Nanobody substitutions against a DUF1440 domain-containing protein

The surface covered by the starting nanobody was an acidic stretch of helix and the loops around it, which offered a mix of basic, aromatic and aliphatic side chains. It belonged to a DUF1440 domain-containing protein from Gammaproteobacteria. All structures and outcomes here were predicted by computer, and none was measured.

Target sequence: MNRYLAGALGGLLATVPMTIAMGRLHKRLPREEQYPLPPREITEDVVERMPVNKPRGDTSLTQLTLAAHFAYGAAAGTLWGALAPKNQRPVAGGMAFGLAVWAASYLGWIPAAKVLRPATQHPARRNLLMLAVHCIWGASTAGWTRLLTEPRTHGFARKANRG

Starting nanobody: QVQLVESGGGLVQAGGSLRLSCTASGRIDSGYAMAWFRQAPGKEREFLATVSPSGYFTYYMDSVKGRFTISRDKGKNTVYLQMDSLKPEDTAVYYCTAGRRYYPYWDYWGQGTQVTVSS

In silico complex, binder last:
Amino acid sequence: MNRYLAGALGGLLATVPMTIAMGRLHKRLPREEQYPLPPREITEDVVERMPVNKPRGDTSLTQLTLAAHFAYGAAAGTLWGALAPKNQRPVAGGMAFGLAVWAASYLGWIPAAKVLRPATQHPARRNLLMLAVHCIWGASTAGWTRLLTEPRTHGFARKANRG
Amino acid sequence: QVQLVESGGGLVQAGGSLRLSCTASGRIDSGYAMAWFRQAPGKEREFLATVSPSGYFTYYMDSVKGRFTISRDKGKNTVYLQMDSLKPEDTAVYYCTAGRRYYPYWDYWGQGTQVTVSS
């Protein structure tokens, strides 16, 4: 599989554990901080700006949020596939990339587009949650991208990394 | 200078209803959400509900979900809180706020209106 497609699929697959962790950690926040996490906030801000034909109801907004969230994960994963070094430390590189994606997003283009305030103005616990799940995403993206680009010539070693 | 003025507070029996109103006396940023908080004596302020700038999105804390309804008349910069099935535990000063959406930092606060729910 070429590295761009492997990166896209890796980022897409990595968004699954990221999303699960987001849901579980969201429930552990203080009650006042349990308003929607940034993917839903971004979706709602975009919908607020639409002139007509806005999605209605919680189910439609959840579906739109998930679609955008997974699409962003795949797009960022493609970038990982394009830029990742061929060294043997994908977890650390992946986590660093996940944190770079978080910084470019929540300290960069999202506040520049006035979709959300910069992460420096978000509650500390919500920021820690987002950093943690981006590390999970980055490590998973790197792991999946490596698996999808590895040759299958050494079959006996493959089962040790089943996931 | 923007001032938020709450009205509609008062005394009501348990199980009863009240409707609170809050009107801005100045120009509010069209991108500002509005929200309701309450504070009982000796307790910290408690977030209750928020409504997005267009009125399209609402959010409620679990303690009031299903009993309270927030709404907004965007033409008059007015937000409402319909409070049904009131309990003595709802006794508090209720504050209207305005600010950025879903963040704990609200730029404008009203002076509050007392709501007292008798048993």
């Amino acid at each position: 599989m070429n590295r761009y497609l492997a990166g896209a699929l890796g980022g897409l697959l990595a968004t699954v554990p990221m999303t699960i962790a987001m849901g579980r950690l969201h429930k552990r926040l203080p009650r006042e901080e349990q308003y929607p996490l940034p993917p839903r906030e971004i979706t709602e801000d975009v919908v607020e700006r639409m002139p007509v034909n806005k999605p209605r109801g919680d189910t439609s907004l959840t579906q739109l949020t998930l679609a955008a969230h997974f699409a962003y994960g795949a797009a960022a994963g493609t970038l990982w596939g394009a830029l990742a070094p061929k060294n043997q430390r994908p977890v650390a590189g992946g986590m660093a990339f996940g944190l770079a994606v978080w910084a470019a997003s929540y300290l960069g283009w999202i506040p520049a587009a006035k979709v959300l305030r910069p992460a420096t103005q978000h509650p500390a616990r919500r920021n820690l949650l987002m950093l943690a799940v981006h590390c999970i995403w980055g490590a998973s993206t790197a792991g999946w991208t490596r698996l999808l680009t590895e040759p299958r010539t050494h079959g006996f070693a493959r089962k040790a990394n089943r996931g | 200078q923007v001032q938020l003025v709450e009205s509609g507070g008062g005394l009501v029996q348990a199980g009863g209803s009240l409707r609170l109103s809050c009107t801005a006396s100045g120009r509010i940023d069209s991108g500002y959400a509005m929200a309701w908080f309450r504070q009982a004596p000796g307790k910290e302020r408690e977030f209750l509900a928020t409504v997005s700038p267009s009125g399209y999105f609402t959010y409620y804390m679990d303690s009031v979900k299903g009993r309270f309804t927030i709404s907004r008349d965007k033409g008059k910069n007015t937000v409402y809180l319909q409070m049904d099935s009131l309990k003595p535990e709802d006794t508090a000063v209720y504050y209207c706020t305005a600010g950025r959406r879903y963040y704990p930092y609200w730029d404008y606060w009203g002076q509050g209106t007392q709501v007292t729910v008798s048993s």

Residues are numbered sequentially along each chain, without an antibody numbering scheme. Each round was built on the current lead and compared with it, beginning with the starting nanobody.

P104M, compared with the current lead, was predicted to preserve affinity. The binder's Pro104, in CDR3, had only grazed the target's Tyr35 and Pro123. The longer methionine lay against target Glu32 and Tyr35, but binder Tyr102 lost its packing with Tyr35, and binder Tyr59 its packing with target Glu44. Gains and losses may have cancelled, and proline stayed.

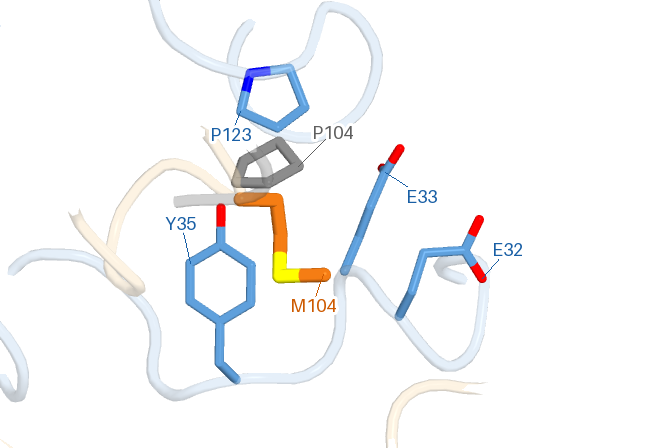
P104M is shown near target Glu32, Glu33, Tyr35 and Pro123, with the old side chain gray, the new one orange and target residues blue. Dashes in these pictures mark polar contacts in a single prediction; the text goes by what most predictions agree on, which may be fewer bonds.

Versus the current lead, D29S bound about equally well in the model. Neither aspartate nor serine at this CDR1 position had a steady contact with the target, which probably made the charge unimportant. Binder Tyr59 lost its hydrogen bond and packing with target Glu44 at no evident cost. The substitution was not kept.

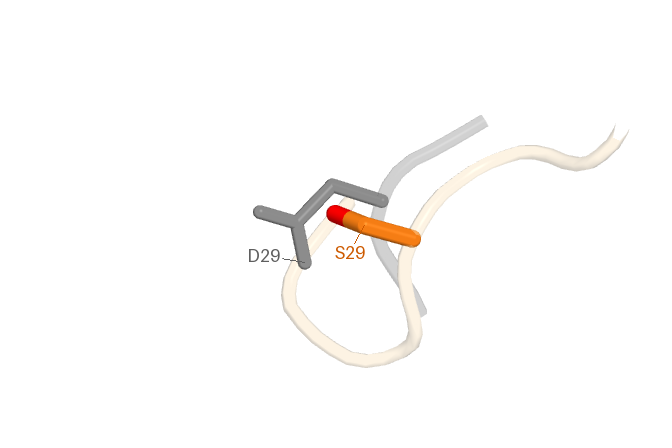
D29S is shown with no target residue close enough to draw.

For Y56D/Y59D/R101S, the takeaway was that predicted binding deteriorated sharply. In CDR2, the binder's Tyr56 had rested against target Val47 and Lys54 and hydrogen-bonded to the backbone of Pro55, while binder Tyr59 had met target Pro36 and Glu44. Arg101, in CDR3, had formed salt bridges with target Glu44 and Glu48. The variant could not be placed reliably and was dropped. Adding two carboxylates and removing a positive charge beside an acidic helix was a plausible cause, though the individual effects could not be separated.

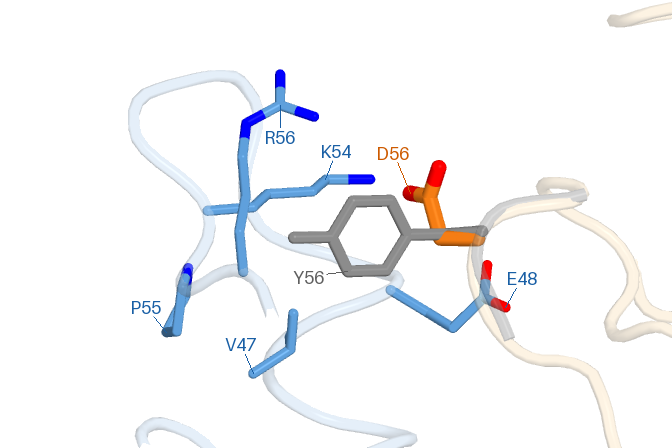
Y56D is shown near target Val47, Glu48, Lys54, Pro55 and Arg56, with the variant laid onto the earlier design's pose.

There was reason to expect that F57K would make binding much weaker. The binder's Phe57, in CDR2, had nestled among target Glu44, Val47, Glu48 and Leu61, and with lysine no dependable pose emerged. A positive charge might seem suited to two glutamates, but the site apparently needed a broad nonpolar ring against the valine, the leucine and the glutamates' methylene groups. Phenylalanine was retained.

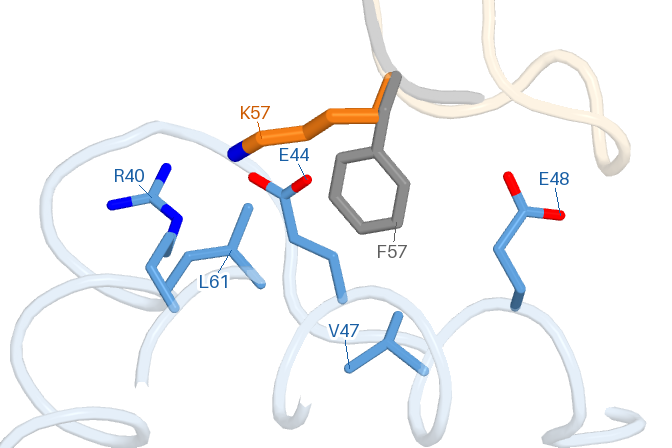
F57K is shown near target Arg40, Glu44, Val47, Glu48 and Leu61, with the variant laid onto the earlier design's pose.

R101N/Y102V/Y103Q was predicted to reduce affinity relative to the current lead. Besides the salt bridges of Arg101, this CDR3 segment had supplied Tyr102, which touched target Tyr35 and Glu41 and hydrogen-bonded to Glu44. Binder Tyr103 had lain against target Leu116 and Arg117 and hydrogen-bonded to His122. The variant had no trustworthy pose and was set aside. Losing a charge and two rings together probably removed too much of the loop's binding surface.

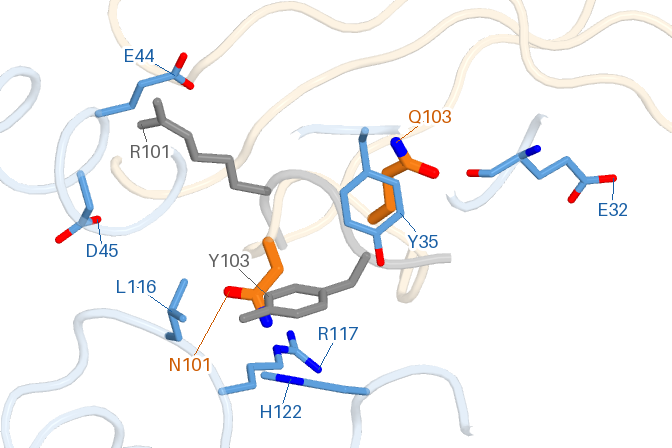
Y103Q and R101N are shown near target Tyr35, Glu44, Asp45, Leu116, Arg117 and His122, with the variant laid onto the earlier design's pose.

Against the current lead, S54W/Y56L/R101N bound worse in the prediction. The binder's Ser54, in CDR2, had hydrogen-bonded to target Glu48 through both backbone and side chain. Tryptophan may have crowded that spot, leucine lacked the hydroxyl of Tyr56, and asparagine lacked the charge of Arg101. With the pose uncertain, no single substitution could be blamed, and none was kept.

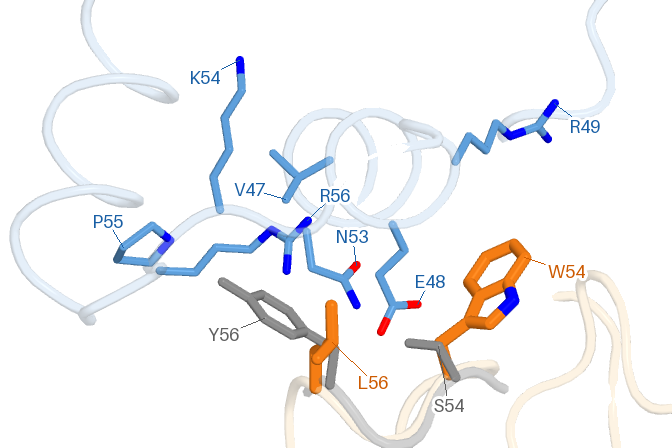
Y56L and S54W are shown near target Val47, Glu48, Arg49, Lys54, Pro55 and Arg56.

The takeaway for Y105Q was that modelled binding held steady. The binder's Tyr105, in CDR3, had brushed target Gln121, and glutamine made similarly faint contact with Arg117 and His122. Binder Arg100 gained a hydrogen bond to the backbone of target Lys114. Position 105 seemed peripheral in this pose, and the lead was unchanged.

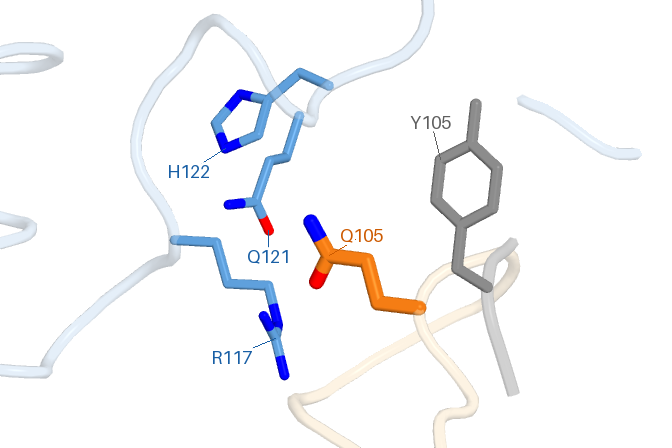
Y105Q is shown near target Arg117, Gln121 and His122.

R101V was expected to make binding far weaker. This round isolated the binder's Arg101, which had lain along target Glu44 and paired with both Glu44 and Glu48. Short, neutral valine could supply neither the reach nor the charge, and the model found no convincing placement. Together with the serine and asparagine variants, this suggested that the starting pose relied on the arginine, which stayed.

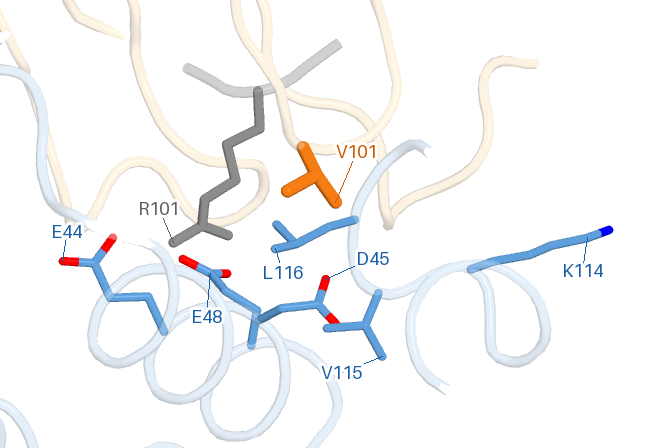
R101V is shown near target Glu44, Asp45, Glu48, Lys114, Val115 and Leu116, with the variant laid onto the earlier design's pose.

S54N, compared with the current lead, was predicted to leave affinity about the same. Asparagine kept the backbone hydrogen bond and packing with target Glu48 but lost the side-chain hydrogen bond. Binder Tyr56 also let go of target Val47 and Pro55, and binder Tyr59 lost its hydrogen bond to target Glu44. These contacts appeared dispensable, although serine was retained.

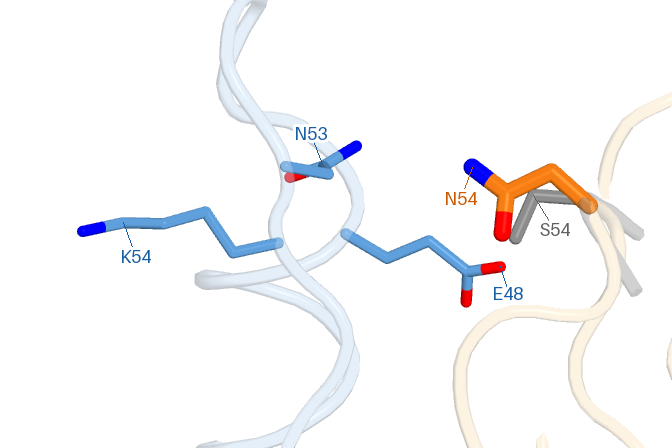
S54N is shown near target Glu48, Asn53 and Lys54.

Versus the current lead, Y103H bound about as well in the calculation. The binder's tyrosine had engaged target Leu116, Arg117 and His122, whereas the smaller histidine only skimmed Tyr35. Those contacts evidently contributed less than their appearance suggested. The substitution was not carried forward.

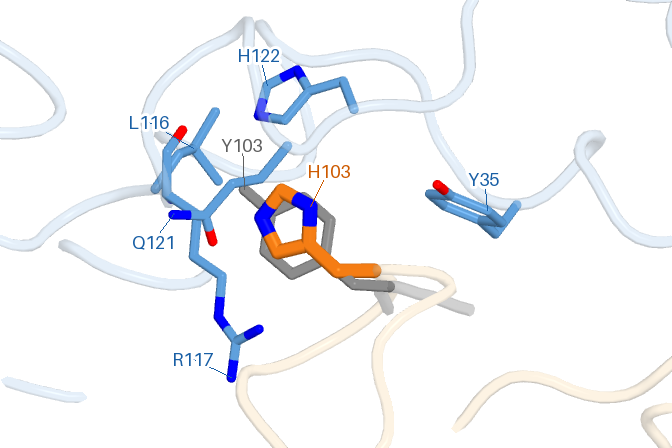
Y103H is shown near target Tyr35, Leu116, Arg117, Gln121 and His122.

For Y59G, the upshot was that predicted binding improved greatly, and this variant became the current lead. The binder's Tyr59 had leaned on target Pro36 and Glu44 and hydrogen-bonded to the latter, while glycine made only glancing contact with target Asp58. The nanobody shifted and brought its framework into play. Binder Phe37 met target Glu32, and the binder's own Glu44 settled against target Arg31 and hydrogen-bonded to its backbone. Binder Tyr56 lost its contacts with target Val47 and Pro55, and binder Arg100 its packing with target Arg117. The gain probably came from the new placement, since glycine itself offered almost nothing.

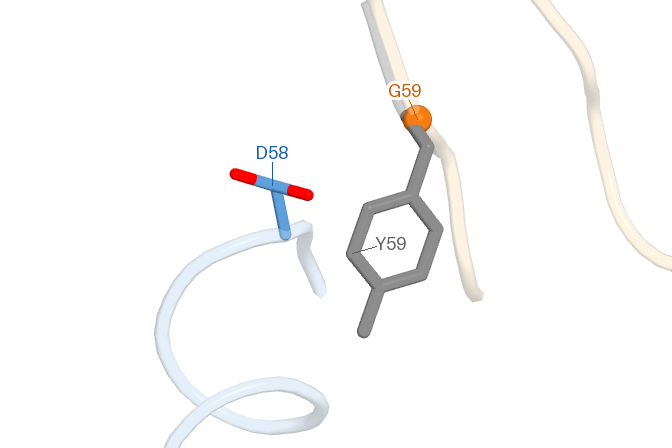
Y59G is shown near target Asp58, with the old binder laid onto the new pose.

There was reason to expect that G99A would weaken binding greatly. The binder's Gly99, at the base of CDR3, had no steady target contact, yet the alanine variant could not be positioned with confidence. The contacts did not explain this, though an effect on loop shape in this particular lead was possible. The lead kept its glycine.

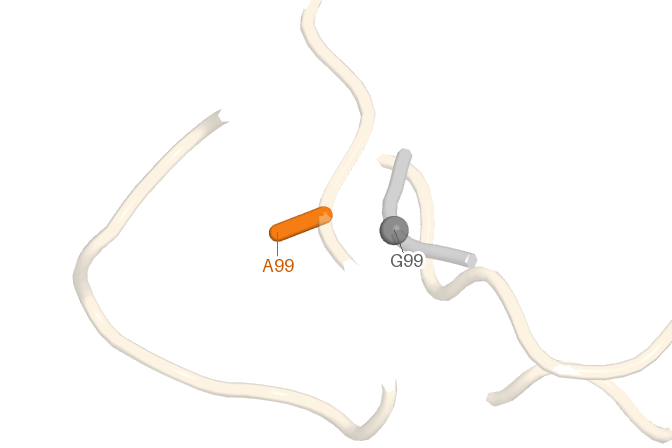
G99A is shown with no target residue near enough to draw.

P104G was predicted to preserve the current lead's affinity. In the shifted pose the binder's Pro104 sat against target Arg117, which glycine scarcely reached. As with methionine earlier, the result suggested that neither proline's rigidity nor its packing was essential. Proline remained.

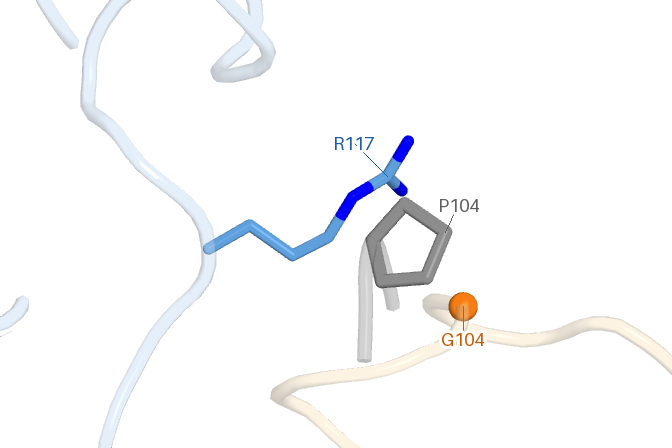
P104G is shown near target Arg117, with the old binder laid onto the new pose.

Versus the current lead, A33P/Y56V/P104G bound far worse in the model and was discarded. The binder's Ala33, in CDR1, had no steady target contact. Binder Tyr56 had been lying against target Lys54 and Arg56, with a backbone-to-backbone hydrogen bond to Gly57, and binder Pro104 against target Arg117. No reliable pose was found. P104G alone had been neutral, so suspicion fell on the other substitutions or the combination. Proline at 33 might have distorted the backbone, but it was not tested alone.

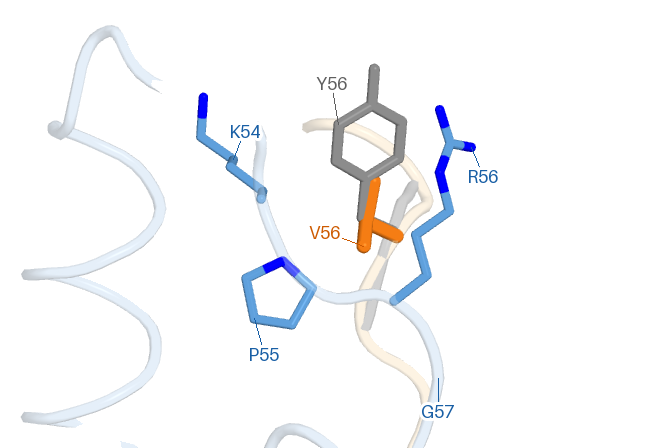
Y56V is shown near target Lys54, Pro55, Arg56 and Gly57, with the variant laid onto the earlier design's pose.

The takeaway for T58R/R101H/Y102N was that computed binding fell steeply. In the lead, the backbone of binder Thr58, in CDR2, had hydrogen-bonded to target Arg40. Binder Arg101 had formed a salt bridge with target Asp45, and binder Tyr102 had rested on target Lys114 and Arg117. The variant's placement was unresolved, and it was not kept. An arginine near Arg40, a mostly neutral histidine at the salt bridge and the loss of a ring could each have contributed.

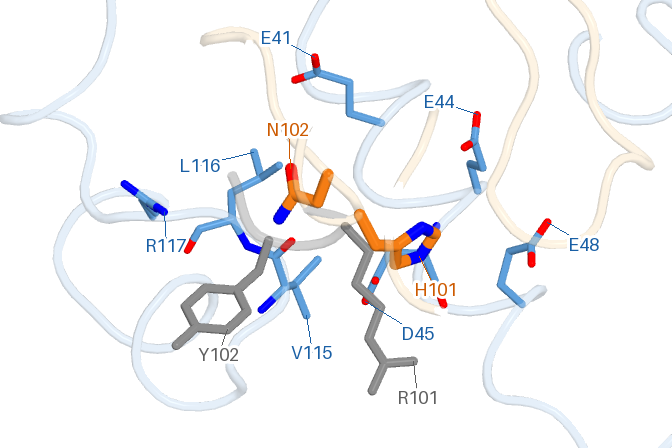
Y102N and R101H are shown near target Glu41, Glu44, Asp45, Glu48, Leu116 and Arg117, with the variant laid onto the earlier design's pose.

Y56N/F57S/Y102E was expected to make binding much weaker. It removed the binder's rings at 56, beside target Lys54 and Arg56, at 57, among target Glu44, Val47, Glu48, Pro55 and Leu61, and at 102, against target Lys114 and Arg117. No credible pose remained, and the lead stood. The loss of Phe57 was a likely contributor given F57K, and any attraction between the new glutamate and the basic target loop was evidently not enough to compensate.

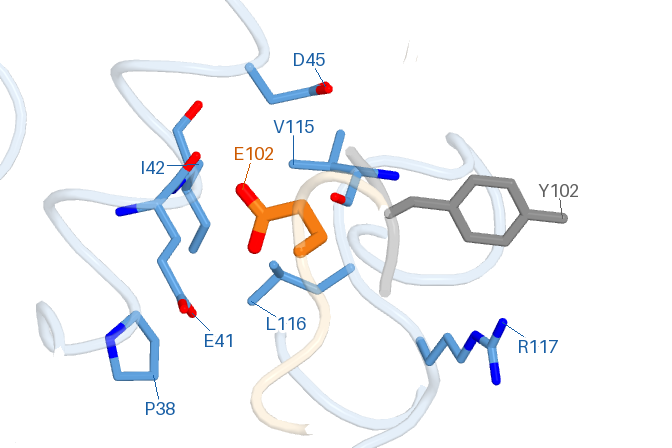
Y102E is shown near target Pro38, Glu41, Asp45, Val115, Leu116 and Arg117, with the variant laid onto the earlier design's pose.

Y56V/G59Y/G99A, compared with the current lead, was predicted to enhance affinity and became the new lead. Binder Val56 gave up the tyrosine's contacts with target Lys54, Arg56 and Gly57 and only brushed Pro55. The restored binder Tyr59 lay against target Pro36 and Arg40, where glycine had merely grazed Asp58, and binder Ala99 had no steady contact. Binder Pro53 gained packing with target Glu48, and binder Thr58 hydrogen-bonded to target Asp58. Lost were the contacts of binder Phe47 with target Gln34, binder Lys65 with target Asp58, and binder Pro104 with target Arg117.

No one substitution could take the credit. G99A had been strongly unfavorable alone, Y56V had appeared in an unfavorable combination, and removing Tyr59 had earlier helped. Their effects therefore seemed to depend on the surrounding sequence and the pose.

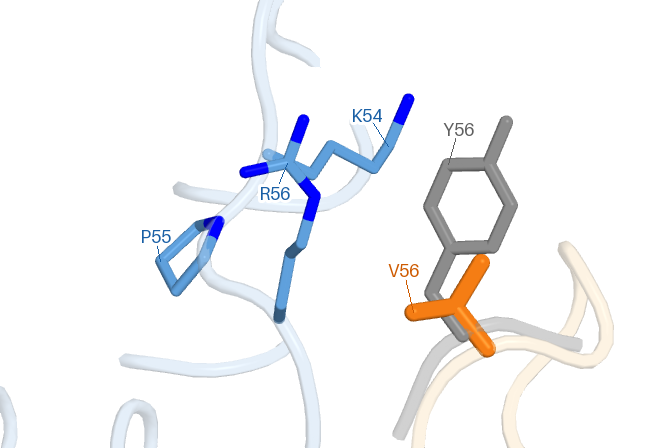
Y56V is shown near target Lys54, Pro55 and Arg56.

This last design was the best overall, with a confidently modelled interface and far better predicted binding than the start. Because position 59 had returned to tyrosine, it differed from the starting nanobody only by Y56V/G99A.

Final nanobody: QVQLVESGGGLVQAGGSLRLSCTASGRIDSGYAMAWFRQAPGKEREFLATVSPSGVFTYYMDSVKGRFTISRDKGKNTVYLQMDSLKPEDTAVYYCTAARRYYPYWDYWGQGTQVTVSS

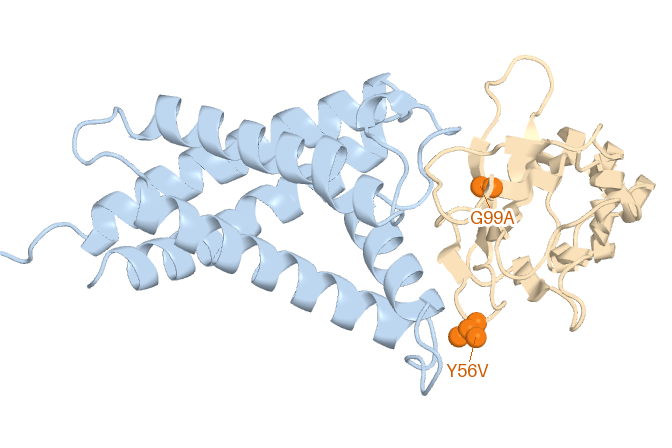
The whole final complex is shown with the target pale blue, the binder pale orange and the side chains that differ from the start as orange spheres.

The predictions favored a binder that held the acidic helix with CDR2. The clearest preference was for a nonpolar ring at binder position 57, with phenylalanine set among target Glu44, Val47, Glu48 and Leu61. Binder Ser52 and Ser54 supplied small hydrogen-bond donors to target Glu48, although asparagine was tolerated at 54 in the starting pose. Binder Thr58 bonded to target Arg40 and Asp58, and binder Tyr59 covered target Pro36 and Arg40.

The favored pose also used the framework against the target loop from Arg31 to Pro36. Binder Glu44 and Glu46 paired with target Arg31, binder Arg45 paired with target Glu32, and binder Phe37 and Phe47 added aromatic packing. These positions were never varied, so their value was inferred from the structure. In CDR3, binder Tyr102 lay against target Lys114 and Leu116 and made a backbone hydrogen bond with Arg117, while binder Tyr105 met target Arg117 and binder Trp106 met target Tyr35.

The predictions argued against lysine at binder position 57 and against stripping several aromatic residues at once. They also favored keeping Arg101, since every variant that replaced it fared worse, although it had no steady contact in the final pose. Binder positions 29, 103, 104 and 105 tolerated the single substitutions tried in earlier leads. Positions 56, 59 and 99 were best judged together, with valine, tyrosine and alanine the most favorable combination modelled.